# A nanobody on the strand and helices of a RelE/ParE-family toxin

Look first at a single glutamate. It sits on a strand of the target, at the rim of a patch that is otherwise largely greasy, and it offers a negative charge to whatever settles there. The target is a type II toxin-antitoxin system RelE/ParE family toxin from the Bacteroidota/Chlorobiota group, and the sequence shown may be only one domain of it. The binder is a nanobody. Its residues, like the target's, are numbered straight along the chain, not by an antibody scheme.

Target: MLKVYLSPLAEKKLSLLLEFIEQQWAKKERDEFLQKVLNAFKRVATHPESCPKSDTFPNLFKCVVSKQTSFFYRFNSEELEIITVFDNRQDPHKIDSDIKKYFSQ

Starting binder: QVQLVESGGGLVQAGGSLRLSCTASGRTYGIPYMAWFRQAPGKEREFLATVNWFIGSTYYMDSVKGRFTISRDKGKNTVYLQMDSLKPEDTAVYYCTAKPLGDDTFTYWGQGTQVTVSS

Co-folded model of the target and the binder:
Amino acid sequence: MLKVYLSPLAEKKLSLLLEFIEQQWAKKERDEFLQKVLNAFKRVATHPESCPKSDTFPNLFKCVVSKQTSFFYRFNSEELEIITVFDNRQDPHKIDSDIKKYFSQ
Amino acid sequence: QVQLVESGGGLVQAGGSLRLSCTASGRTYGIPYMAWFRQAPGKEREFLATVNWFIGSTYYMDSVKGRFTISRDKGKNTVYLQMDSLKPEDTAVYYCTAKPLGDDTFTYWGQGTQVTVSS
């Protein structure tokens, strides 16, 4: 299993999603969401090529966690980096802009 | 890699308080669990408390529950251990630790900070 890291962008986005879910529902739903996301990270860290490559960012892979949530990642022989986590209904231009900004740094 | 650096240890009288800090550096984002352990002279390392990095939920061993409080500050990449009502039995080296995703145990360890509680 590859070592998993979150980018600062991914950690910020995950935190915002957790806060949003808690506000809309409750702590139970927030905790269940977090576990689902972490389990998906473990799954791709074990099988790094199990998700399709991104059409927009050819060095990234896109994993669907649920109807509402996806993430982008990349990997090498030792490590897997979660680039961002997002709600599938968010503006795709904003998602792409955030990714472009992350890689320009 | 992840580096963990503890601070805030020292000498304190019984009944007193100390606040330990642990600052993480390196590839630190995304580690779900941080914890404090301690090791008294001649004893095995003892797990004390853990915090979930993302949601702030905590768990404590009975030996410290009610006296110690673990917390975290995401903005500073820092985990704290507030220790109140200290007893001479709390004298130990205190270690900050981290459990990366997919690890069964806490695999990153700081160098430790000495806490000495005098009567």
């Amino acid at each position: 299993m590859l070592k998993v890291y979150l980018s600062p962008l991914a950690e910020k986005k995950l935190s915002l999603l957790l806060e949003f879910i808690e506000q809309q529902w409750a702590k139970k739903e927030r905790d269940e969401f977090l576990q689902k996301v972490l389990n998906a990270f473990k799954r791709v860290a074990t099988h790094p090529e199990s998700c399709p490559k991104s059409d927009t960012f050819p060095n990234l892979f896109k994993c669907v966690v649920s109807k509402q949530t996806s993430f982008f990642y990349r990997f090498n022989s030792e490590e897997l980096e979660i680039i961002t986590v997002f709600d599938n209904r968010q503006d795709p231009h904003k998602i792409d802009s955030d990714i472009k900004k992350y890689f320009s740094q | 890699q992840v580096q963990l650096v503890e601070s805030g240890g020292g000498l304190v009288q019984a009944g007193g308080s100390l606040r330990l800090s642990c600052t993480a550096s390196g590839r630190t984002y995304g580690i779900p669990y941080m914890a404090w352990f301690r090791q008294a002279p001649g004893k095995e390392r003892e797990f004390l408390a853990t915090v979930n990095w993302f949601i702030g939920s905590t768990y404590y061993m009975d030996s410290v529950k009610g006296r110690f409080t673990i917390s975290r500050d995401k903005g500073k990449n820092t985990v704290y251990l507030q220790m109140d009502s200290l007893k001479p039995e709390d004298t130990a080296v205190y270690y900050c630790t981290a459990k990366p995703l997919g690890d069964d145990t806490f695999t990153y360890w700081g160098q430790g900070t000495q806490v000495t509680v005098s009567s």

The glutamate is Glu79. Around it lie the target's strand residues Lys3, Val4, Tyr5 and Leu6, and helix residues including Leu14, Leu34, Leu38, Phe41 and Lys42. Every structure here is a model, and every verdict on binding is a prediction drawn from it, not a measurement. Each step swaps one or two binder residues in the working design, which is the best version so far.

## The first loop and the far edge of the third

Is binding predicted to rise after two swaps together, arginine 27 to leucine and glycine 102 to glutamate? In the first loop, Arg27 packs against the target's Tyr5 and forms a salt bridge with Glu79. In the third, Gly102 just grazes Met1 and Lys42. No, predicted binding falls, and the working design stays. The model places neither new side chain with confidence. Leucine carries no charge to pair with Glu79, which is a likely cost, but the two swaps can't be separated here.

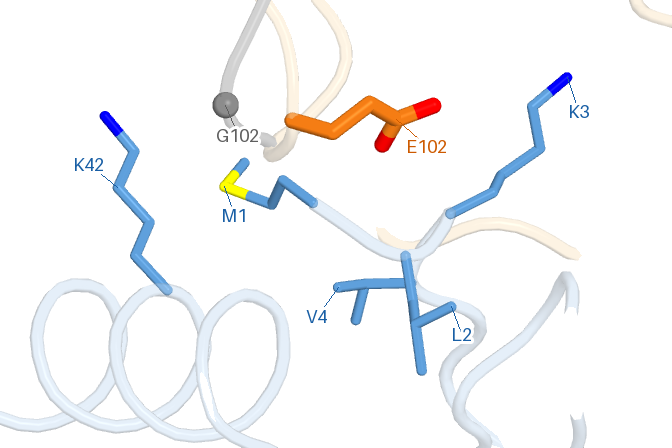
Glycine 102 to glutamate, with the old side chain in gray, the new one in orange and target residues including Met1, Val4 and Lys42 in blue. These views use one predicted model apiece and draw its polar contacts as dashes; some don't hold up in repeat predictions, and the text doesn't count them.

Now take tyrosine 29 to isoleucine: is the binder expected to attach to the target better than before? Tyr29 shares a backbone-to-backbone hydrogen bond with the target's Leu6 and packs on Leu6, Pro8 and Glu11. The answer is about as before, by prediction, so the working design is unchanged. Ile29 rests on Tyr5 instead, and the neighboring Gly30 loses its backbone hydrogen bond to Glu11. Perhaps the new nonpolar contact makes up for what is lost.

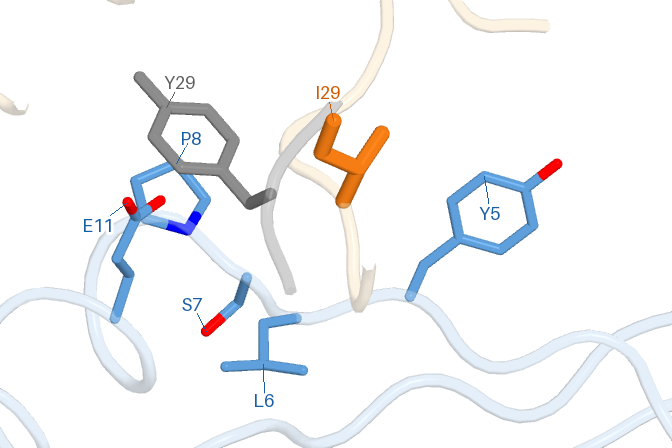
Tyrosine 29 to isoleucine, drawn with target residues Tyr5, Leu6, Pro8 and Glu11.

Is a variant with arginine 27 to leucine and tyrosine 108 to phenylalanine predicted to bind better or worse than the working design? Arg27 has its contacts with Tyr5 and Glu79, while Tyr108, in the third loop, lightly touches Lys3 and Tyr5. Much worse, the prediction says, and the working design holds. Neither replacement gets a placement we can trust. The lost positive charge is again a suspect, but we need tyrosine 108 tested alone.

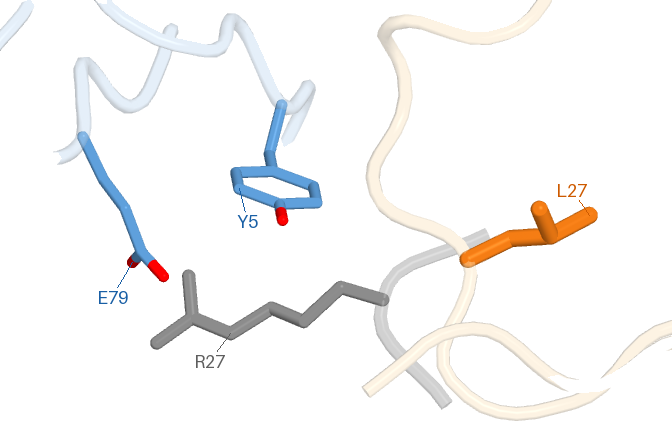
Arginine 27 to leucine, with the variant laid onto the earlier design's pose, near target residues Tyr5 and Glu79.

So, does tyrosine 108 to phenylalanine, by itself, improve predicted binding? The old residue has only that light touch on Lys3 and Tyr5. No, it is predicted to be roughly neutral, and the working design remains. Phe108 keeps no lasting contact with the target. The hydroxyl, then, seems to matter little, which shifts suspicion for the previous loss toward arginine 27.

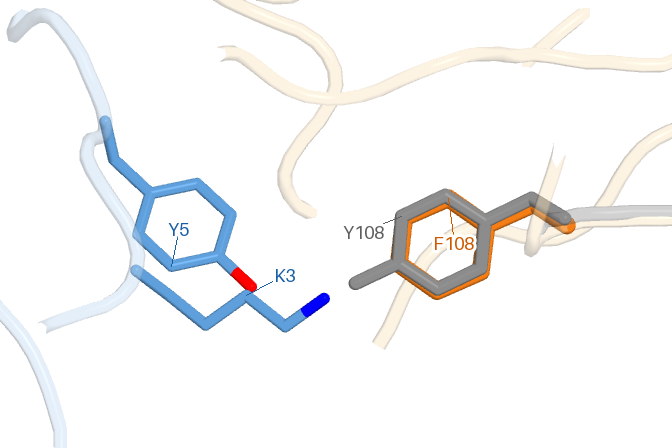
Tyrosine 108 to phenylalanine, near target residues Lys3 and Tyr5.

## The second loop's aromatic and its surroundings

With phenylalanine 54 to tryptophan, is predicted binding tightened or loosened? Phe54 packs among three target leucines: Leu6, Leu14 and Leu34. Loosened, and by a wide margin in the modelled ranking, so the working design stays put. The model can't settle where Trp54 goes. Tryptophan is larger, and it may simply be too big for this spot.

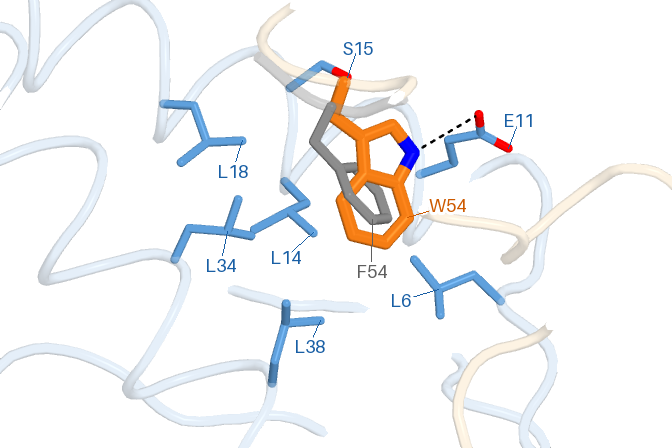
Phenylalanine 54 to tryptophan, drawn with target residues including Leu6, Leu14 and Leu34.

Does tyrosine 108 to serine compromise predicted binding relative to the working design? Recall that Tyr108 only brushes Lys3 and Tyr5. Yes, it is predicted to compromise it, and the swap is not kept. Ser108 has no steady contact with the target, but neither did Phe108, which was predicted to cost nothing. The contacts therefore don't explain the difference. The aromatic ring may matter in a way they don't show.

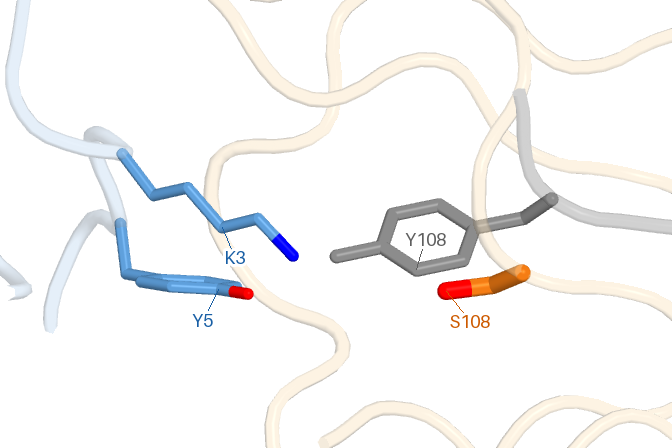
Tyrosine 108 to serine, near target residues Lys3 and Tyr5.

Does predicted binding rise after glycine 30 to glutamate? Gly30, in the first loop, has no side chain to offer, but its backbone hydrogen-bonds to the target's Glu11. No, predicted binding falls steeply, and the working design stands. Glu30 has no reliable position in the model. A plausible reason is charge: the swap brings a second acid close to Glu11, and like charges repel.

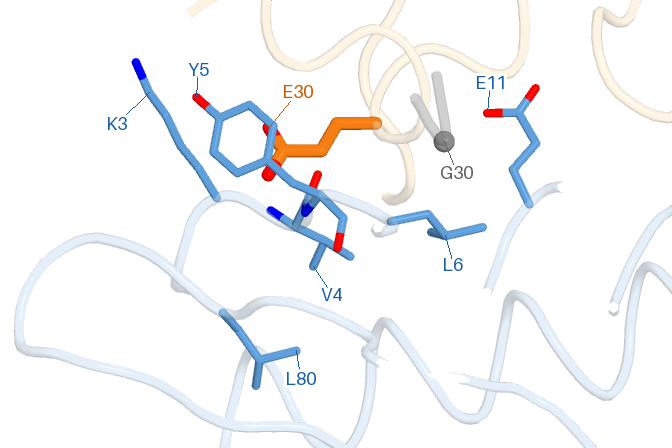
Glycine 30 to glutamate, with the variant laid onto the earlier design's pose, near target residues including Val4, Leu6 and Glu11.

Is the binder expected to attach better with arginine 27 to proline and isoleucine 55 to leucine? Arg27 holds Tyr5 and Glu79, and Ile55, in the second loop, packs on the target's Arg30 and Leu34. No, it attaches far less well by prediction, and the working design is retained. Both new residues are left without a dependable pose. Proline can't replace arginine's charge, but this pair doesn't tell us what the leucine does.

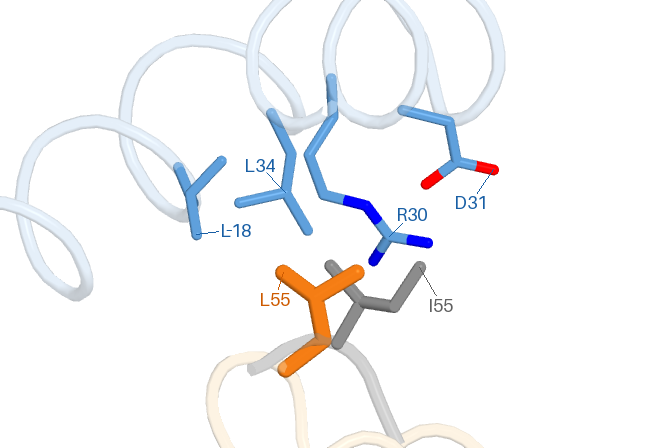
Isoleucine 55 to leucine, drawn with target residues Leu18, Arg30, Asp31 and Leu34.

## The third loop's tip, and the arginine again

Is glycine 102 to methionine predicted to bind better or worse than the working design? Gly102 barely reaches Met1 and Lys42. Far better, the model predicts, and this becomes the new working design. Met102 packs on Met1, Val4, Lys42 and Ala45, and the binder's Gln1 gains a hydrogen bond to Tyr5. The likely reason is that a long, nonpolar side chain covers a surface that glycine leaves bare.

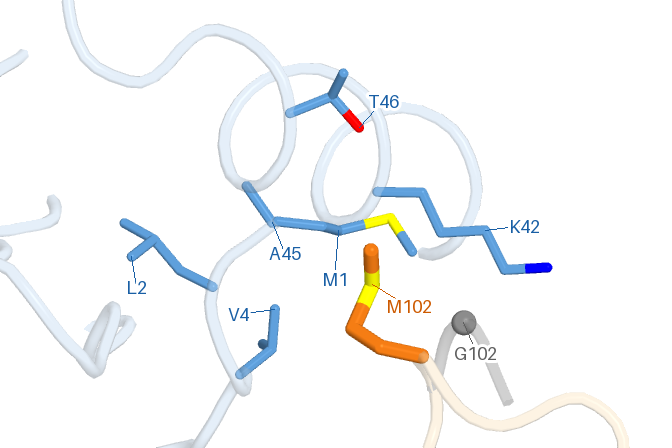
Glycine 102 to methionine, drawn with target residues including Met1, Val4, Lys42 and Ala45.

On this new background, does arginine 27 to proline alone improve predicted binding? The arginine still packs on Tyr5 and pairs with Glu79. No, it makes predicted binding much worse, so the methionine version remains the working design. Pro27 has no trustworthy placement. With no partner swap to share the blame, the loss fits the removal of a positive charge facing Glu79.

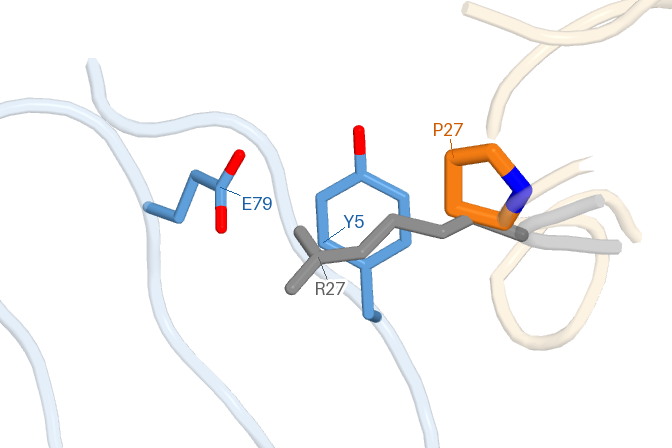
Arginine 27 to proline, near target residues Tyr5 and Glu79.

## Between the first and second loops

With tyrosine 29 to glutamine and asparagine 52 to histidine, is predicted binding tightened or loosened? Tyr29 has its backbone bond to Leu6 and its packing on Leu6, Pro8 and Glu11, while Asn52, in the second loop, skims Leu34. Loosened, heavily, in the computed ranking, and neither swap is kept. The model commits to no position for either residue, so the contacts can't say which one does the harm.

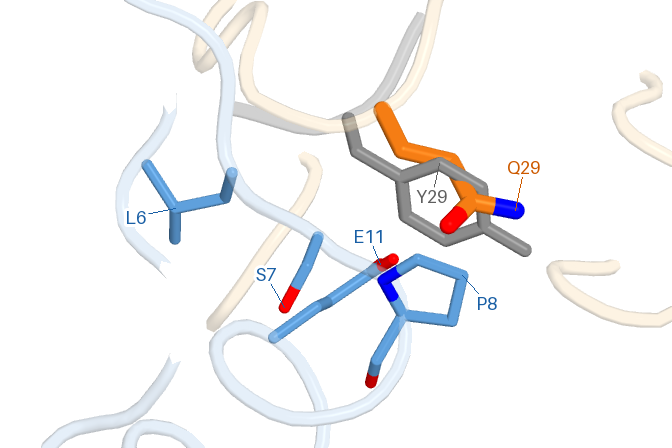
Tyrosine 29 to glutamine, drawn with target residues Leu6, Ser7, Pro8 and Glu11.

Do proline 32 to tyrosine and asparagine 52 to tyrosine compromise predicted binding? The old residues touch the target only lightly, Pro32 at Leu38 and Asn52 at Leu34. Yes, severely, according to the prediction, and the working design is unchanged. Neither tyrosine is placed with confidence. Two bulky rings may crowd a place where small contacts suffice, though the pair hides which one matters more.

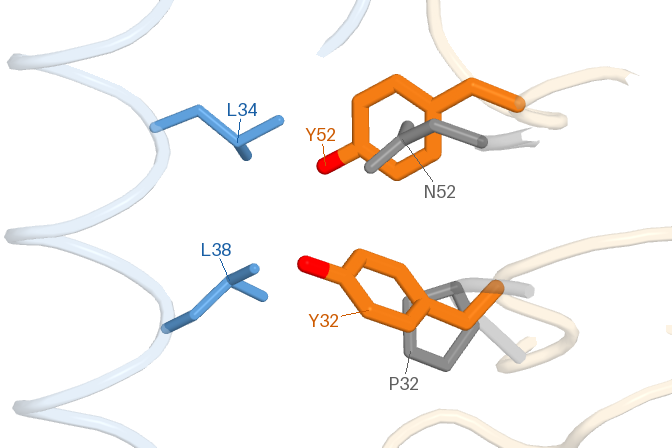
Proline 32 to tyrosine and asparagine 52 to tyrosine, near target residues Leu34 and Leu38.

Does predicted binding rise after asparagine 52 to leucine, on its own? Asn52 offers just that faint touch on Leu34. No, it is predicted to fall a long way, and the asparagine stays. Yet Leu52 does pack on Leu34. Phe54 also gains Glu11 and Leu18, and the binder's Lys74 forms a salt bridge with Glu11. Against that, Ile55 loses Leu34, Tyr29 loses Leu6, and Gln1 loses its bond to Tyr5. Perhaps the added bulk displaces contacts that were worth more.

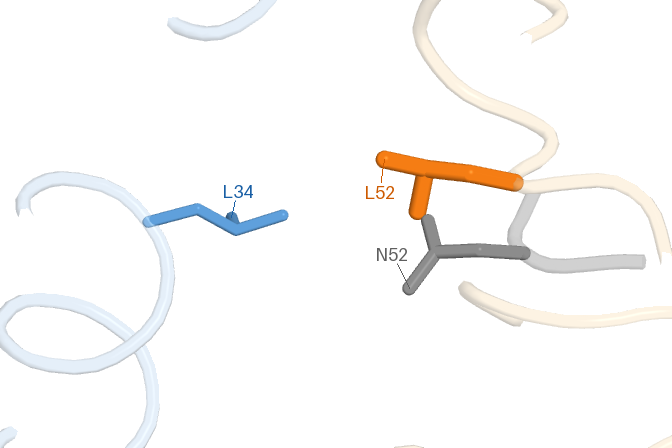
Asparagine 52 to leucine, near target residue Leu34.

## The second loop's aromatic, revisited

Is the binder expected to attach better with phenylalanine 54 to tryptophan and isoleucine 55 to leucine together? Phe54 packs on Leu6, Leu14 and Leu34, and Ile55 on Arg30 and Leu34. No, it attaches far less well by prediction, and the working design persists. This time there is a pose to inspect, and it has shifted. Trp54 packs on Leu6, Glu11, Leu14, Ser15 and Leu18 and hydrogen-bonds to Glu11, while Leu55 sits on Glu19 and Arg30. Both have let go of Leu34. Elsewhere, Trp53 and Lys74 lose their hydrogen bonds to Glu11 and Ser15. Tryptophan's size may force the shift, but the swaps came together.

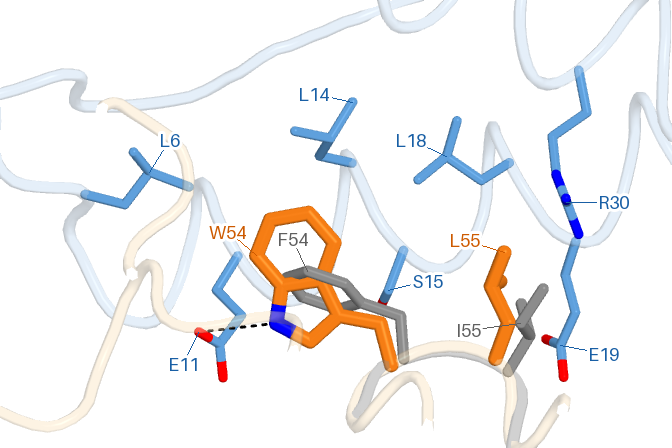
Phenylalanine 54 to tryptophan and isoleucine 55 to leucine, with the old binder laid onto the new pose, near target residues including Leu6, Glu11, Leu14 and Arg30.

If larger is one question, smaller is another: is phenylalanine 54 to leucine predicted to bind better or worse? The phenylalanine packs on the same three leucines as before. Far worse, in the model's estimate, so phenylalanine stays. Leu54 gets no convincing pose. Leucine is nonpolar too, so greasiness alone seems not to be enough. The ring's size and flat shape probably count.

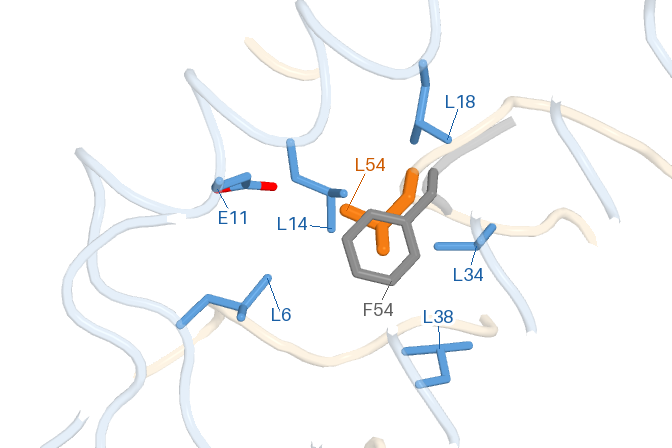
Phenylalanine 54 to leucine, drawn with target residues including Leu6, Leu14 and Leu34.

## The first loop along the strand

Do threonine 28 to serine and glycine 30 to leucine, made together, improve predicted binding? Thr28 has no steady contact, and Gly30 has its backbone bond to Glu11. Yes, binding is predicted to be better, and the pair enters the working design. Leu30 now shares a backbone-to-backbone hydrogen bond with Val4 and packs on Val4, Leu6, Leu38 and Phe41. Ser28 only grazes Tyr5. Tyr29 moves from Leu6 and Pro8 to Lys3 and Tyr5, Pro32 packs on Leu38, and Gln1's bond to Tyr5 goes. A nonpolar side chain meeting a nonpolar patch is the likely gain, though serine's share is untested.

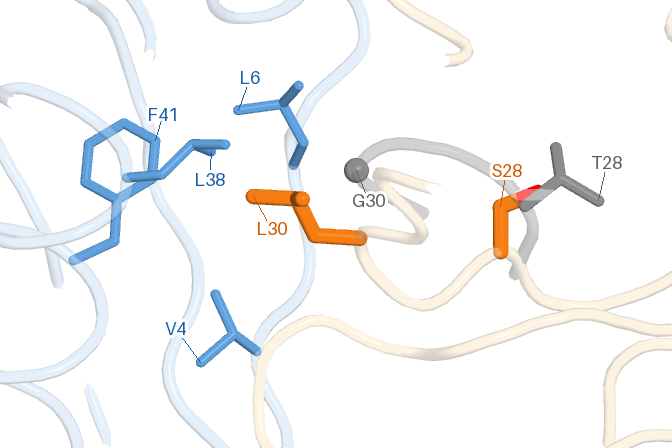
Glycine 30 to leucine and threonine 28 to serine, drawn with target residues Val4, Leu6, Leu38 and Phe41.

With tyrosine 29 to glutamine on this background, is predicted binding tightened or loosened? Tyr29 now hydrogen-bonds to Lys3 and packs on Lys3 and Tyr5. Tightened, by the look of the prediction, and glutamine joins the working design. Gln29 still packs on Lys3 and Tyr5, but the hydrogen bond is gone. The listed contacts don't account for the gain.

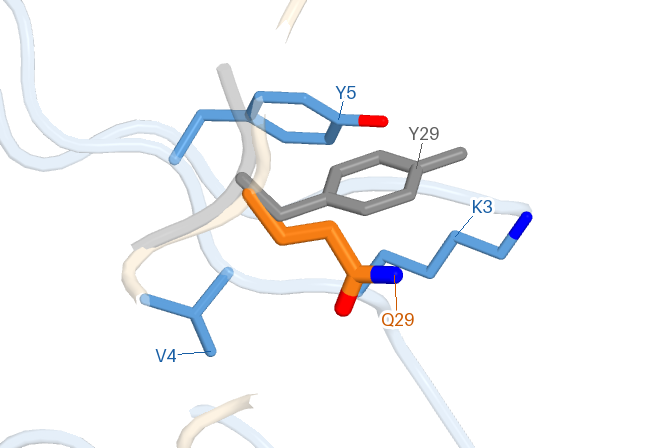
Tyrosine 29 to glutamine, near target residues Lys3, Val4 and Tyr5.

## The whole interface

This last version is the best of all, predicted to bind far better than the starting design. It differs by four swaps: threonine 28 to serine, tyrosine 29 to glutamine, glycine 30 to leucine and glycine 102 to methionine.

Final binder: QVQLVESGGGLVQAGGSLRLSCTASGRSQLIPYMAWFRQAPGKEREFLATVNWFIGSTYYMDSVKGRFTISRDKGKNTVYLQMDSLKPEDTAVYYCTAKPLMDDTFTYWGQGTQVTVSS

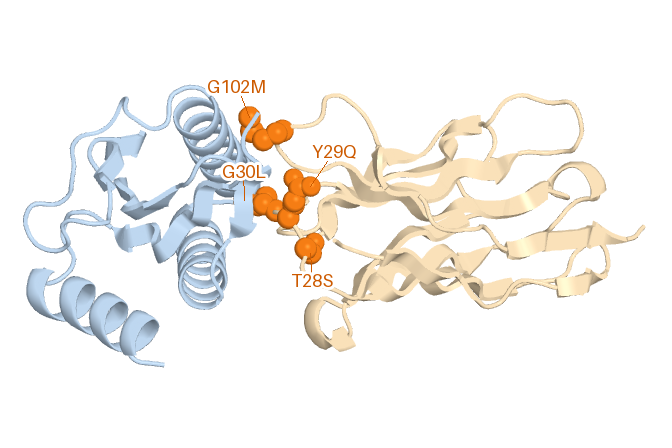
The whole final complex, with the target in pale blue, the binder in pale orange and the side chains that differ from the start as orange spheres.

## What this target wants from a binder

The predictions favor a positive charge facing Glu79. Keep arginine at position 27, since proline alone is predicted to be costly there and leucine fares badly in both of its pairings.

They favor nonpolar side chains over the patch formed by Val4, Leu6, Leu38 and Phe41. Leucine at position 30 suits it, with the caveat that serine 28 arrived alongside, and an acid at position 30 is to be avoided. Methionine at 102 extends the cover to Met1 and Ala45. Glutamate there was tried only alongside the loss of Arg27, so its own effect is unknown.

Position 54 wants phenylalanine among Leu6, Leu14 and Leu34, as both the larger tryptophan and the smaller leucine rank far lower. Nearby, the predictions favor keeping asparagine at 52: leucine alone ranks far lower, while histidine and tyrosine failed only in company. Isoleucine 55 and proline 32 make modelled contacts worth keeping, but their replacements were never tested alone. Leu101, which packs on Val4, Leu38, Phe41 and Lys42, was never changed.

Position 29 depends on its setting. Isoleucine is predicted to be neutral in the starting design, and glutamine to help once leucine 30 is in place, yet glutamine sat in a failing pair before that. At 108, on the fringe, the predictions favor an aromatic ring: phenylalanine matches tyrosine, and serine does not.